# Design review: a minibinder for an Actinomycetes MarR family transcriptional regulator

Target sequence: MTARVLTCLFIADAGSLTAAELVQRLQVSPASVSKAIGFLEGQGLVLRKRDERRRERYFVDDDVWYRSTIASAHGSARIAETARQGVAVLGRDSPAAARLENIARFSDFISESILRAAEQVREILHAKPVTGSGDPAEPDADRGEGVPHPPGGPVER

Starting binder, 71 residues: SFEEQKKGALNFFKGAMVFYLADYYNISKDKSLSEEEKKRKKKEAKEIFLKARRAFIKEMDAIEEAEDKAQ

A model of the two together, with the target as the first chain:
């Protein structure tokens, strides 16, 4: 349910949905939607705002999602640093130190891979409004229909 | 806990989306690829992400079903 609510908010044409709209689209109970929204808000991925009719609308903020992903990568880097501190304390000859070294290498690789990918995505998120007009590249027939939100390319079906 | 399991699934999905966007960007700027090759590679990257999204939905639904049965 939570994943379905999150995905539904990603693809919403208006950029936001009310709880009633989520209930209608997902064909589930209001209690289930409320529980999912509460979890997603607790993770900092879904925000709320009031519309002109004073109804609460829920949305995913691209900047908040991006920063949350970077924070997760830094968490993995802290695991790696903690593991290396354990190796220094136990000594390389300790049987446990080899396991900690493997954990550190794996955690650093994951963190570095995510941060490298996130840096490339930062350019997409911050430059998207004016791209394509500076260089007369071909008209891209795919850019409008299958992906309603350019930075969110994965929001299809 | 169930909350920790849900957080883990969410972190997996966050990573999958970032990797997809980075792949898409790198393919778009790769001057060694023809436009037809770019289209094919972008489709492949999208299929990988869609598999990750399906796995995310399946995992989250399973965690929530288990959580409901425990109540």
């Amino acid at each position: 349910m939570t994943a379905r609510v999150l995905t539904c908010l990603f693809i919403a044409d208006a950029g936001s949905l009310t709880a009633a709209e989520l209930v209608q689209r997902l064909q589930v109970s209001p209690a289930s939607v409320s529980k999912a929204i509460g979890f997603l808000e607790g993770q900092g991925l879904v925000l709320r705002k009031r519309d002109e009719r004073r109804r609460e609308r829920y949305f995913v903020d691209d900047d908040v999602w991006y920063r949350s992903t970077i924070a997760s990568a830094h968490g993995s880097a802290r695991i790696a640093e903690t593991a290396r501190q354990g190796v220094a304390v136990l000594g390389r000859d300790s049987p446990a130190a080899a396991r900690l070294e493997n954990i550190a290498r794996f955690s650093d690789f994951i963190s570095e891979s995510i941060l490298r990918a996130a840096e490339q995505v930062r350019e997409i998120l911050h430059a998207k409004p004016v791209t394509g007009s500076g260089d007369p590249a071909e008209p891209d027939a795919d850019r409008g229909e299958g992906v309603p939100h350019p930075p969110g390319g994965p929001v299809e079906r | 806990s169930f909350e920790e399991q849900k957080k883990g699934a969410l972190n997996f999905f966050k990573g999958a989306m970032v990797f997809y966007l980075a792949d898409y960007y790198n393919i778009s700027k790769d001057k060694s690829l023809s436009e037809e090759e770019k289209k094919r590679k972008k489709k492949e990257a999208k299929e990988i992400f869609l598999k990750a999204r399906r796995a995310f939905i399946k995992e989250m639904d399973a965690i929530e079903e288990a959580e409901d049965k425990a109540q």

The site on this MarR regulator spanned its N-terminus (Met1 to Phe10), a patch around Phe39 and Leu45, helical surfaces from Trp65 to Ser72 and Ser113 to Ile124, and part of the C-terminal loop. All structures and binding outcomes here were computed, not measured. Every substitution was made in the binder, on the best design so far, called the parent sequence.

## Variant 1

Methionine 17 to histidine in helix 1 accompanied lysine 46 to glutamine and arginine 53 to leucine in helix 2. The original contacts were unknown because the starting binder could not be placed reliably. The set was predicted to improve binding and became the parent sequence.

His17 hydrogen-bonded to target Trp65, Leu53 rested against target Thr7, and Gln46 grazed target Val155. The hydrogen bond and nonpolar packing may both have helped, though their effects were not separated.

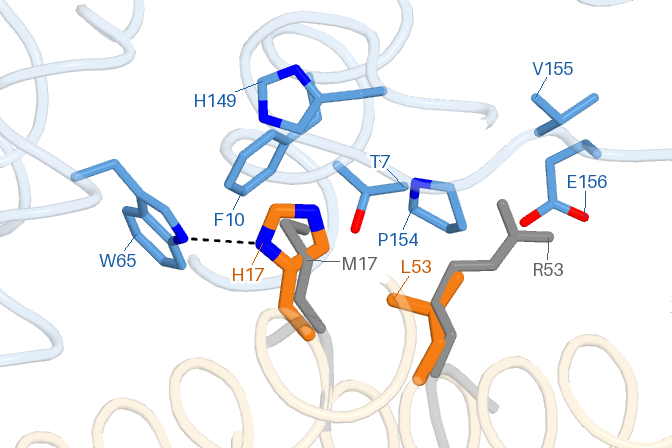
Methionine 17 to histidine and arginine 53 to leucine, with old side chains gray, new ones orange, and target residues including Thr7 and Trp65 blue. The close-ups each come from a single predicted structure, whose polar contacts are dashed; the text goes by what most predictions agree on, which may be fewer bonds.

## Variant 2

Tyrosine 25 to serine removed a ring that lay against target Ile124. The substitution was expected to enhance affinity and was kept. Serine made no lasting target contact, so the contacts did not explain the gain.

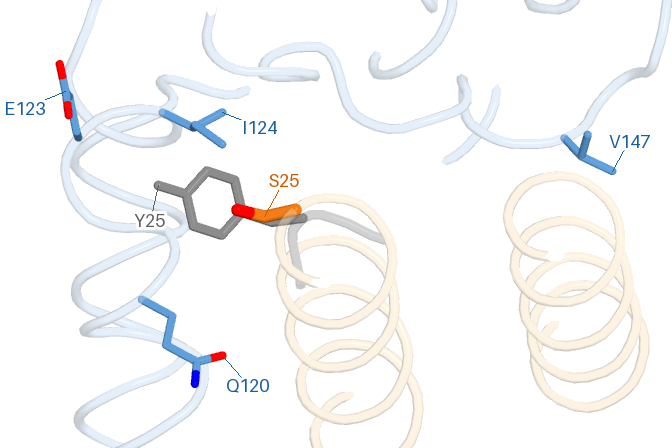
Tyrosine 25 to serine, near target Gln120, Glu123 and Ile124.

## Variant 3

This variant combined histidine 17 to phenylalanine, leucine 50 to phenylalanine and isoleucine 57 to arginine. The old residues had contacted target Trp65, Val147 and Ala3, respectively. The modelled interface deteriorated sharply, and the parent sequence stood.

No reliable placement remained. Possible causes included phenylalanine's inability to reproduce the histidine hydrogen bond, and arginine's positive charge near target Arg4.

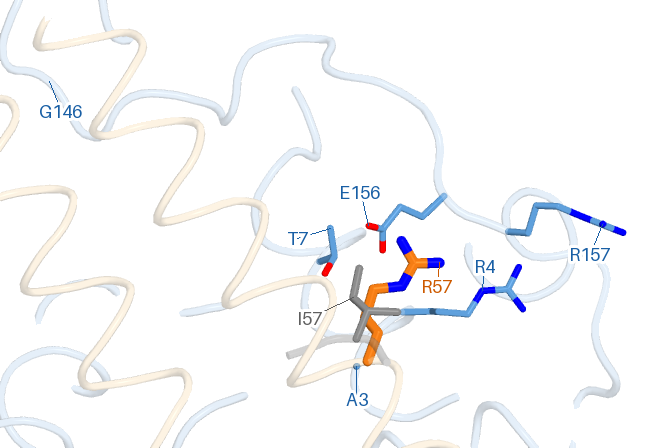
Isoleucine 57 to arginine, near target Ala3, Arg4 and Thr7.

## Variant 4

Glutamine 5 to glutamate, serine 25 to asparagine and isoleucine 48 to threonine changed residues without persistent target contacts. The modelled interface improved, and all three were carried forward.

Only Asn25 reached the target, settling against its Ile124. A modest polar side chain may have suited this edge better than the original tyrosine, but the other substitutions could also have contributed.

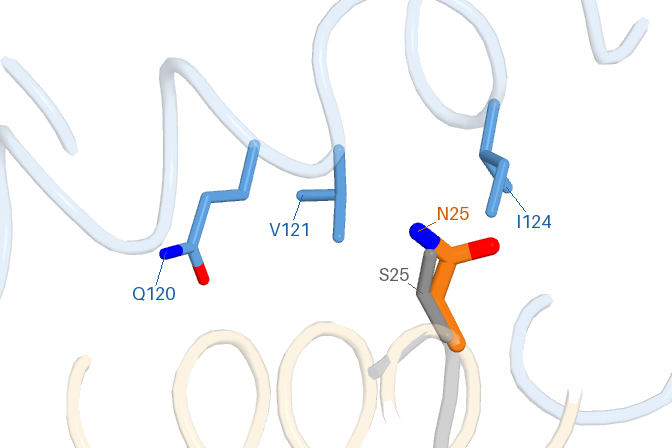
Serine 25 to asparagine, beside target Gln120, Val121 and Ile124.

## Variant 5

Asparagine 11 to threonine, phenylalanine 13 to tyrosine and valine 18 to tyrosine all fell in helix 1. Asn11 had hydrogen-bonded to target Ser72, Phe13 had touched target Leu6 and Trp65, and Val18 had sat among target Thr69, Ala117 and Ala118. The combination was predicted to impair binding severely and was dropped.

Thr11 still touched Ser72 but lost the hydrogen bond, while binder Lys14 gained bonds to target Ser68 and Ser72. Tyr13 kept the same neighbours, and Tyr18 additionally reached target Trp65, Tyr66 and Val121. Crowding or buried hydroxyl groups may have outweighed the added contacts.

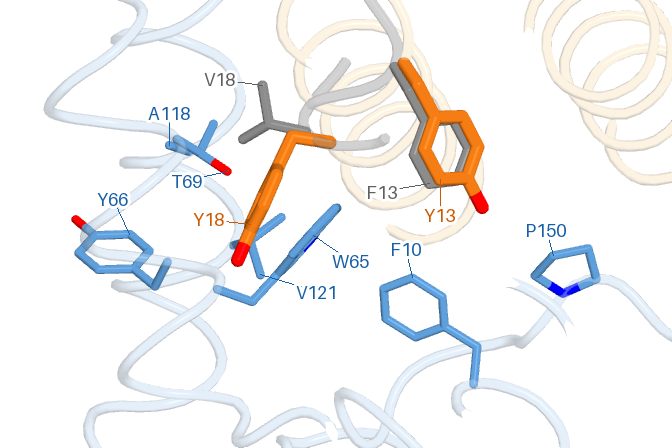
Valine 18 to tyrosine and phenylalanine 13 to tyrosine, with target Trp65, Thr69 and Ala118.

## Variant 6

Lysine 14 to asparagine came with glycine 15 to tyrosine and histidine 17 to methionine. Lys14 had lain against target Leu45, Trp65, Ser68 and Thr69, Gly15 had brushed target Ile114, and His17 had engaged target Phe10 and Trp65. A large reduction in affinity was expected, so none was kept.

The binder shifted. Asn14 hydrogen-bonded to target Trp65 and Tyr15 to the backbone of target Ser72, but lysine's broad packing and histidine's hydrogen bond disappeared, and binder Leu10 left target Phe39. Fitting a ring where glycine had been may have displaced the helix.

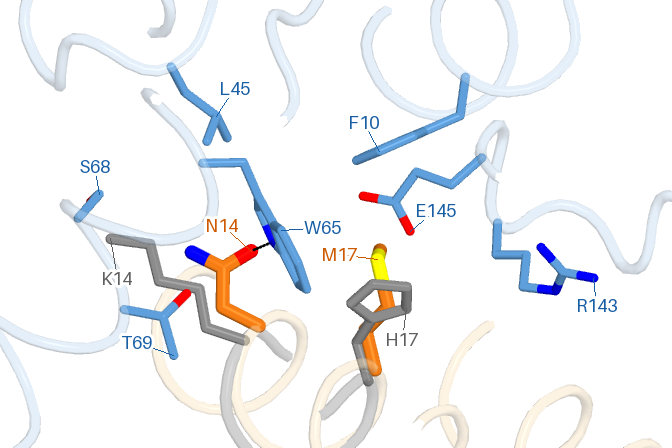
Lysine 14 to asparagine and histidine 17 to methionine, with target Phe10, Leu45 and Trp65.

## Variant 7

The substitutions were phenylalanine 13 to asparagine, phenylalanine 19 to methionine and glutamate 64 to aspartate. Phe13 had met target Leu6 and Trp65, Phe19 had covered target Ser113, Ile114 and Ala117, and Glu64 had hydrogen-bonded to target Met1 and Thr2. Predicted binding was greatly impaired, and the variant was set aside.

Its position on the target was uncertain. Losing aromatic surface or shortening the acidic side chain could each have been responsible.

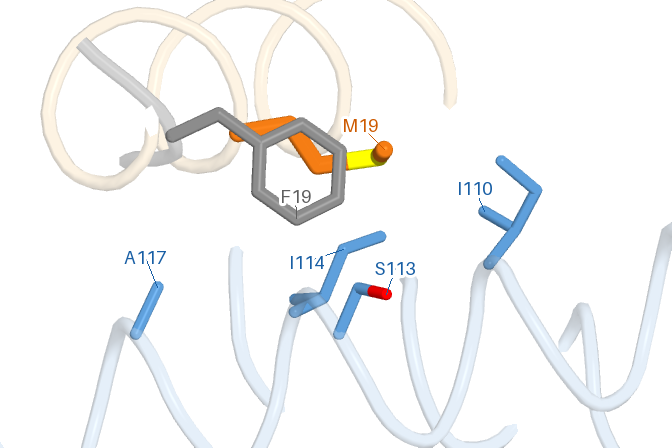
Phenylalanine 19 to methionine, near target Ser113, Ile114 and Ala117.

## Variant 8

Lysine 7 to isoleucine and phenylalanine 13 to leucine joined tyrosine 20 to valine. Lys7 had touched target Gln43 and Phe13 target Leu6 and Trp65, while Tyr20 had no regular partner. The modelled interface deteriorated markedly, leaving the parent sequence unchanged.

Ile7 retained its contact, but Leu13 only skimmed the target. The binder moved, breaking its Asp68 salt bridge to target Lys35. Leucine may have been too small to replace the ring.

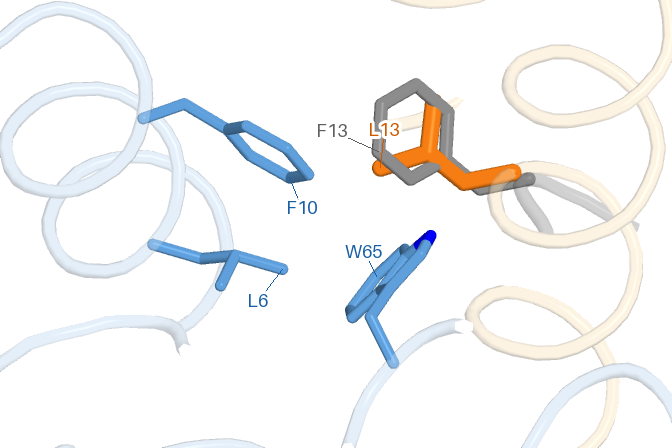
Phenylalanine 13 to leucine, beside target Leu6, Phe10 and Trp65.

## Variant 9

Phenylalanine 13 to lysine and lysine 14 to asparagine altered neighbours of target Trp65, while glutamine 46 to phenylalanine replaced a residue lightly touching target Val147 and Glu156. Together they were expected to reduce affinity greatly and were discarded.

No dependable complex emerged. Lost packing around target Trp65, with a charge introduced beside nonpolar residues, was a plausible cause.

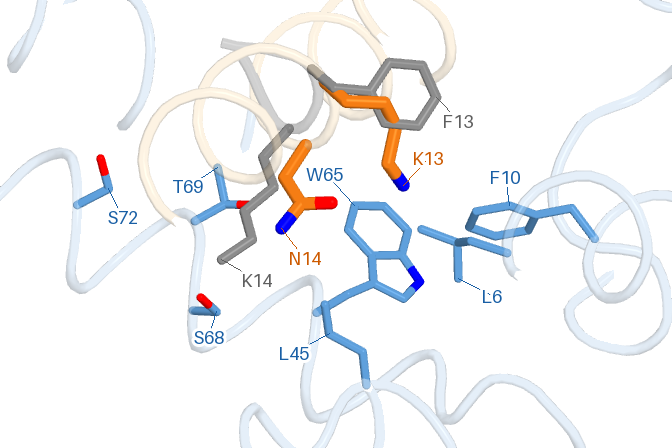
Lysine 14 to asparagine and phenylalanine 13 to lysine, with target Leu6, Leu45 and Trp65.

## Variant 10

Phenylalanine 56 to glycine removed a side chain resting on target Ala3 and Leu6. This alone was predicted to impair binding severely and was not retained.

Gly56 scarcely reached target Ala3. As the binder shifted, its Phe13 left target Trp65 and its Leu53 left target Thr7. The ring probably helped seat both helices, and glycine may also have destabilized helix 2.

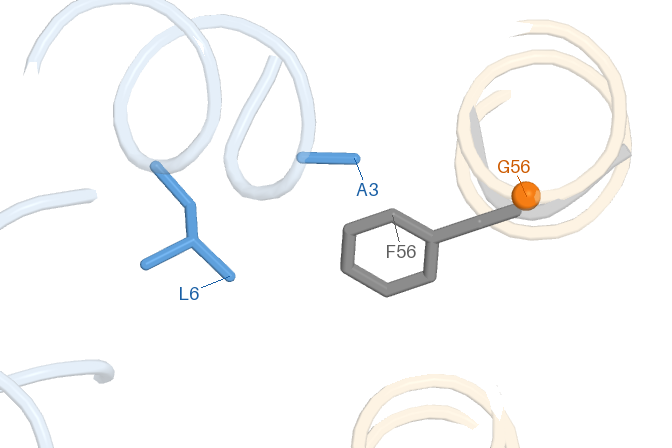
Phenylalanine 56 to glycine, beside target Ala3 and Leu6.

## Variant 11

Lysine 14 to tyrosine was combined with phenylalanine 56 to tyrosine and methionine 60 to asparagine. Lys14 had occupied the target's Trp65 patch, Phe56 had met target Ala3 and Leu6, and Met60 target Thr2 and Ala3. Expected affinity fell steeply, and the parent sequence stayed.

The binder could not be positioned with confidence. Extra bulk at position 14 or added polarity on helix 2 may have disrupted packing.

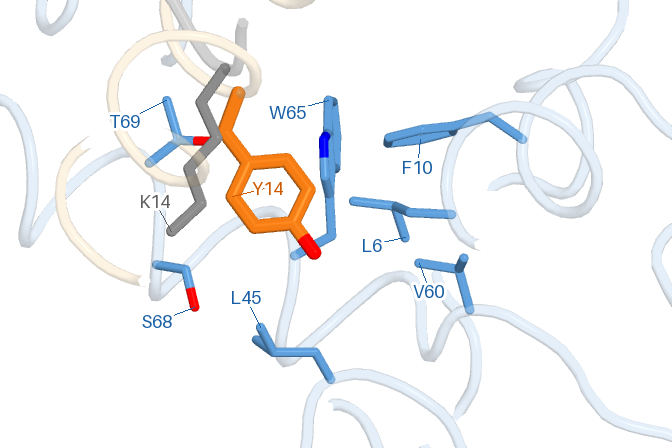
Lysine 14 to tyrosine, among target Leu45, Trp65, Ser68 and Thr69.

## Variant 12

Leucine 21 to arginine changed a residue lying against target Val121. The modelled interface deteriorated greatly, so leucine remained.

Arg21 touched target Val121 and Pro150 without forming a salt bridge, and binder Leu10 lost target Phe39. An unpaired charge in nonpolar surroundings was the likely cost.

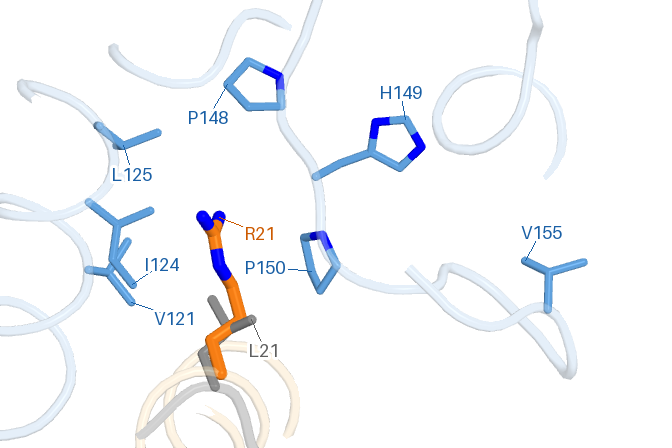
Leucine 21 to arginine, near target Val121, Ile124 and Pro150.

## Variant 13

This variant carried phenylalanine 13 to leucine, alanine 22 to lysine and aspartate 61 to glutamate. Phe13 had contacted target Leu6 and Trp65, and Ala22 target Ala117. Asp61 had bonded to the target's Met1 backbone and formed a salt bridge with its Arg4. The set was predicted to impair binding heavily and was dropped.

The new contacts could not be established. Lysine may have crowded alanine's space, although the missing ring or longer acid could also have mattered.

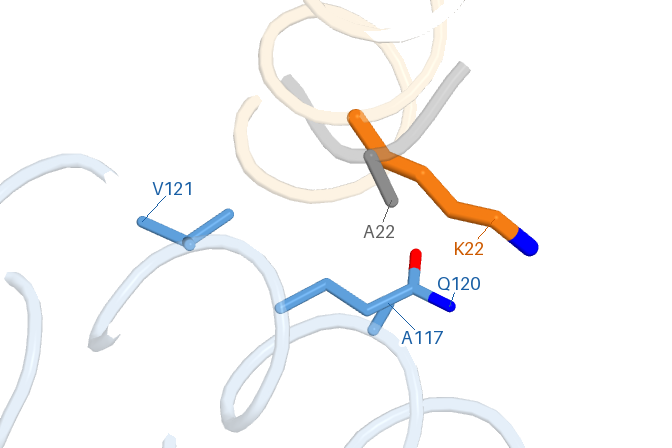
Alanine 22 to lysine, near target Ala117, Gln120 and Val121.

## Variant 14

Alanine 9 to leucine, glutamate 47 to lysine and lysine 58 to glutamate involved positions with no sustained target contact. They were expected to enhance affinity and entered the parent sequence.

The new residues did not engage the target either. Any benefit was presumably indirect, perhaps through the binder's own packing or charge distribution.

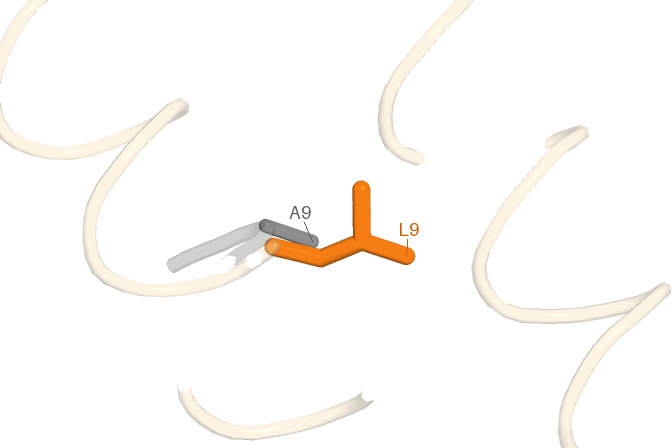
Alanine 9 to leucine, with no target residue close enough to show.

## Variant 15

Glutamate 3 to aspartate accompanied histidine 17 to phenylalanine and isoleucine 57 to lysine. Glu3 had grazed target Phe39 and Gln43, His17 had hydrogen-bonded to target Trp65, and Ile57 had leaned on target Ala3 and Arg4. Modelled binding was far poorer, and nothing was carried forward.

As in variant 3, placement became unreliable. Both removed the histidine hydrogen bond and put a positive charge near target Arg4, so these possible causes remained entangled.

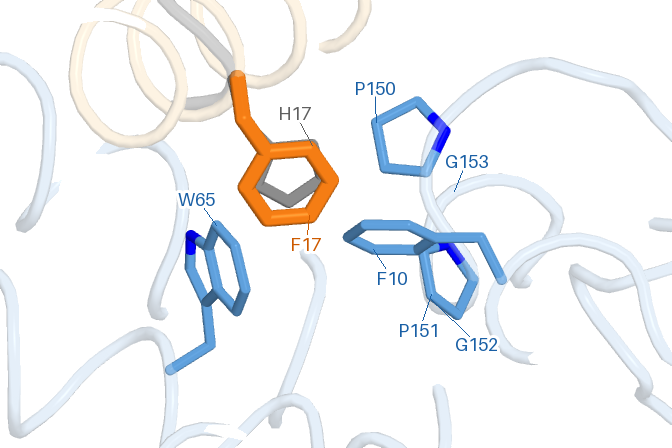
Histidine 17 to phenylalanine, beside target Phe10, Trp65 and Pro150.

## Variant 16

Glutamine 46 to valine, leucine 50 to isoleucine and glutamate 64 to asparagine lay in helix 2. Gln46 had lacked a steady partner, Leu50 had brushed target Val155, and Glu64 had hydrogen-bonded to target Met1 and Thr2. The variant was expected to reduce affinity sharply and was set aside.

No trustworthy arrangement was found. Like aspartate in variant 7, asparagine may have been too short to reach the target's N-terminus, though neither was tested alone.

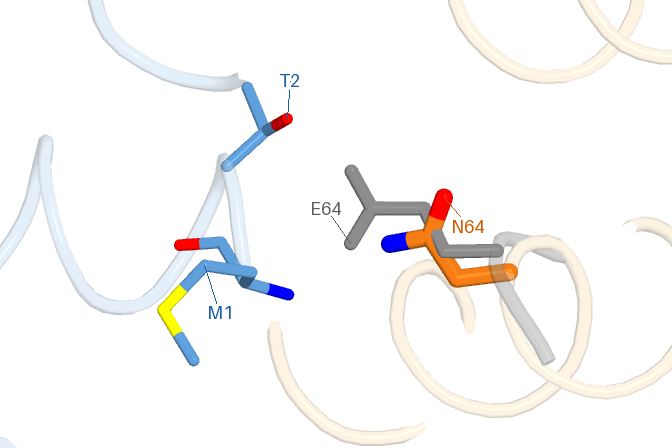
Glutamate 64 to asparagine, beside target Met1 and Thr2.

## The best design and what the predictions favored

Variant 14 was the best overall: SFEEEKKGLLNFFKGAHVFYLADYNNISKDKSLSEEEKKRKKKEAQKTFLKALRAFIEEMDAIEEAEDKAQ

Its predicted binding was far better than the starting binder's, with a confidently modelled interface. It carried the new residues Glu5, Leu9, His17, Asn25, Gln46, Lys47, Thr48, Leu53 and Glu58.

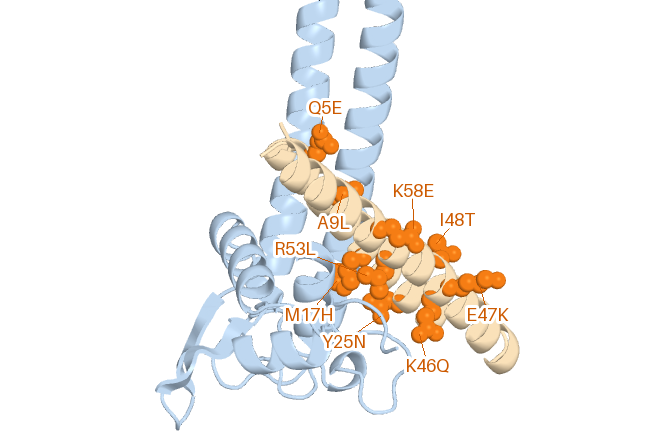
The final complex, with the target pale blue, the binder pale orange, and side chains differing from the start as orange spheres.

On binder helix 1, the predictions favored surrounding target Trp65 with phenylalanine at 13, a long lysine at 14 and a hydrogen-bonding histidine at 17, with Asn11 bonding to target Ser72. The target helix from Ser113 to Ile124 suited compact Val18 and Ala22, hydrophobic Phe19 and Leu21, and a modest polar residue at 25.

On helix 2, they favored nonpolar Leu53, Phe56, Ile57 and Met60 against the target's first helix. Acidic Asp61, Glu64 and Asp68 paired with the target's Arg4, N-terminal backbone and Lys35, respectively.

The clearest changes to avoid, each tested alone, were glycine at 56 and arginine at 21. Combined substitutions also argued, less directly, against replacing Phe13, Lys14 or His17, adding bulk at 15, 18 or 22, placing positive charge at 57, or shortening Glu64. Once the binder was seated, predicted gains came from its periphery, with the central contacts left intact.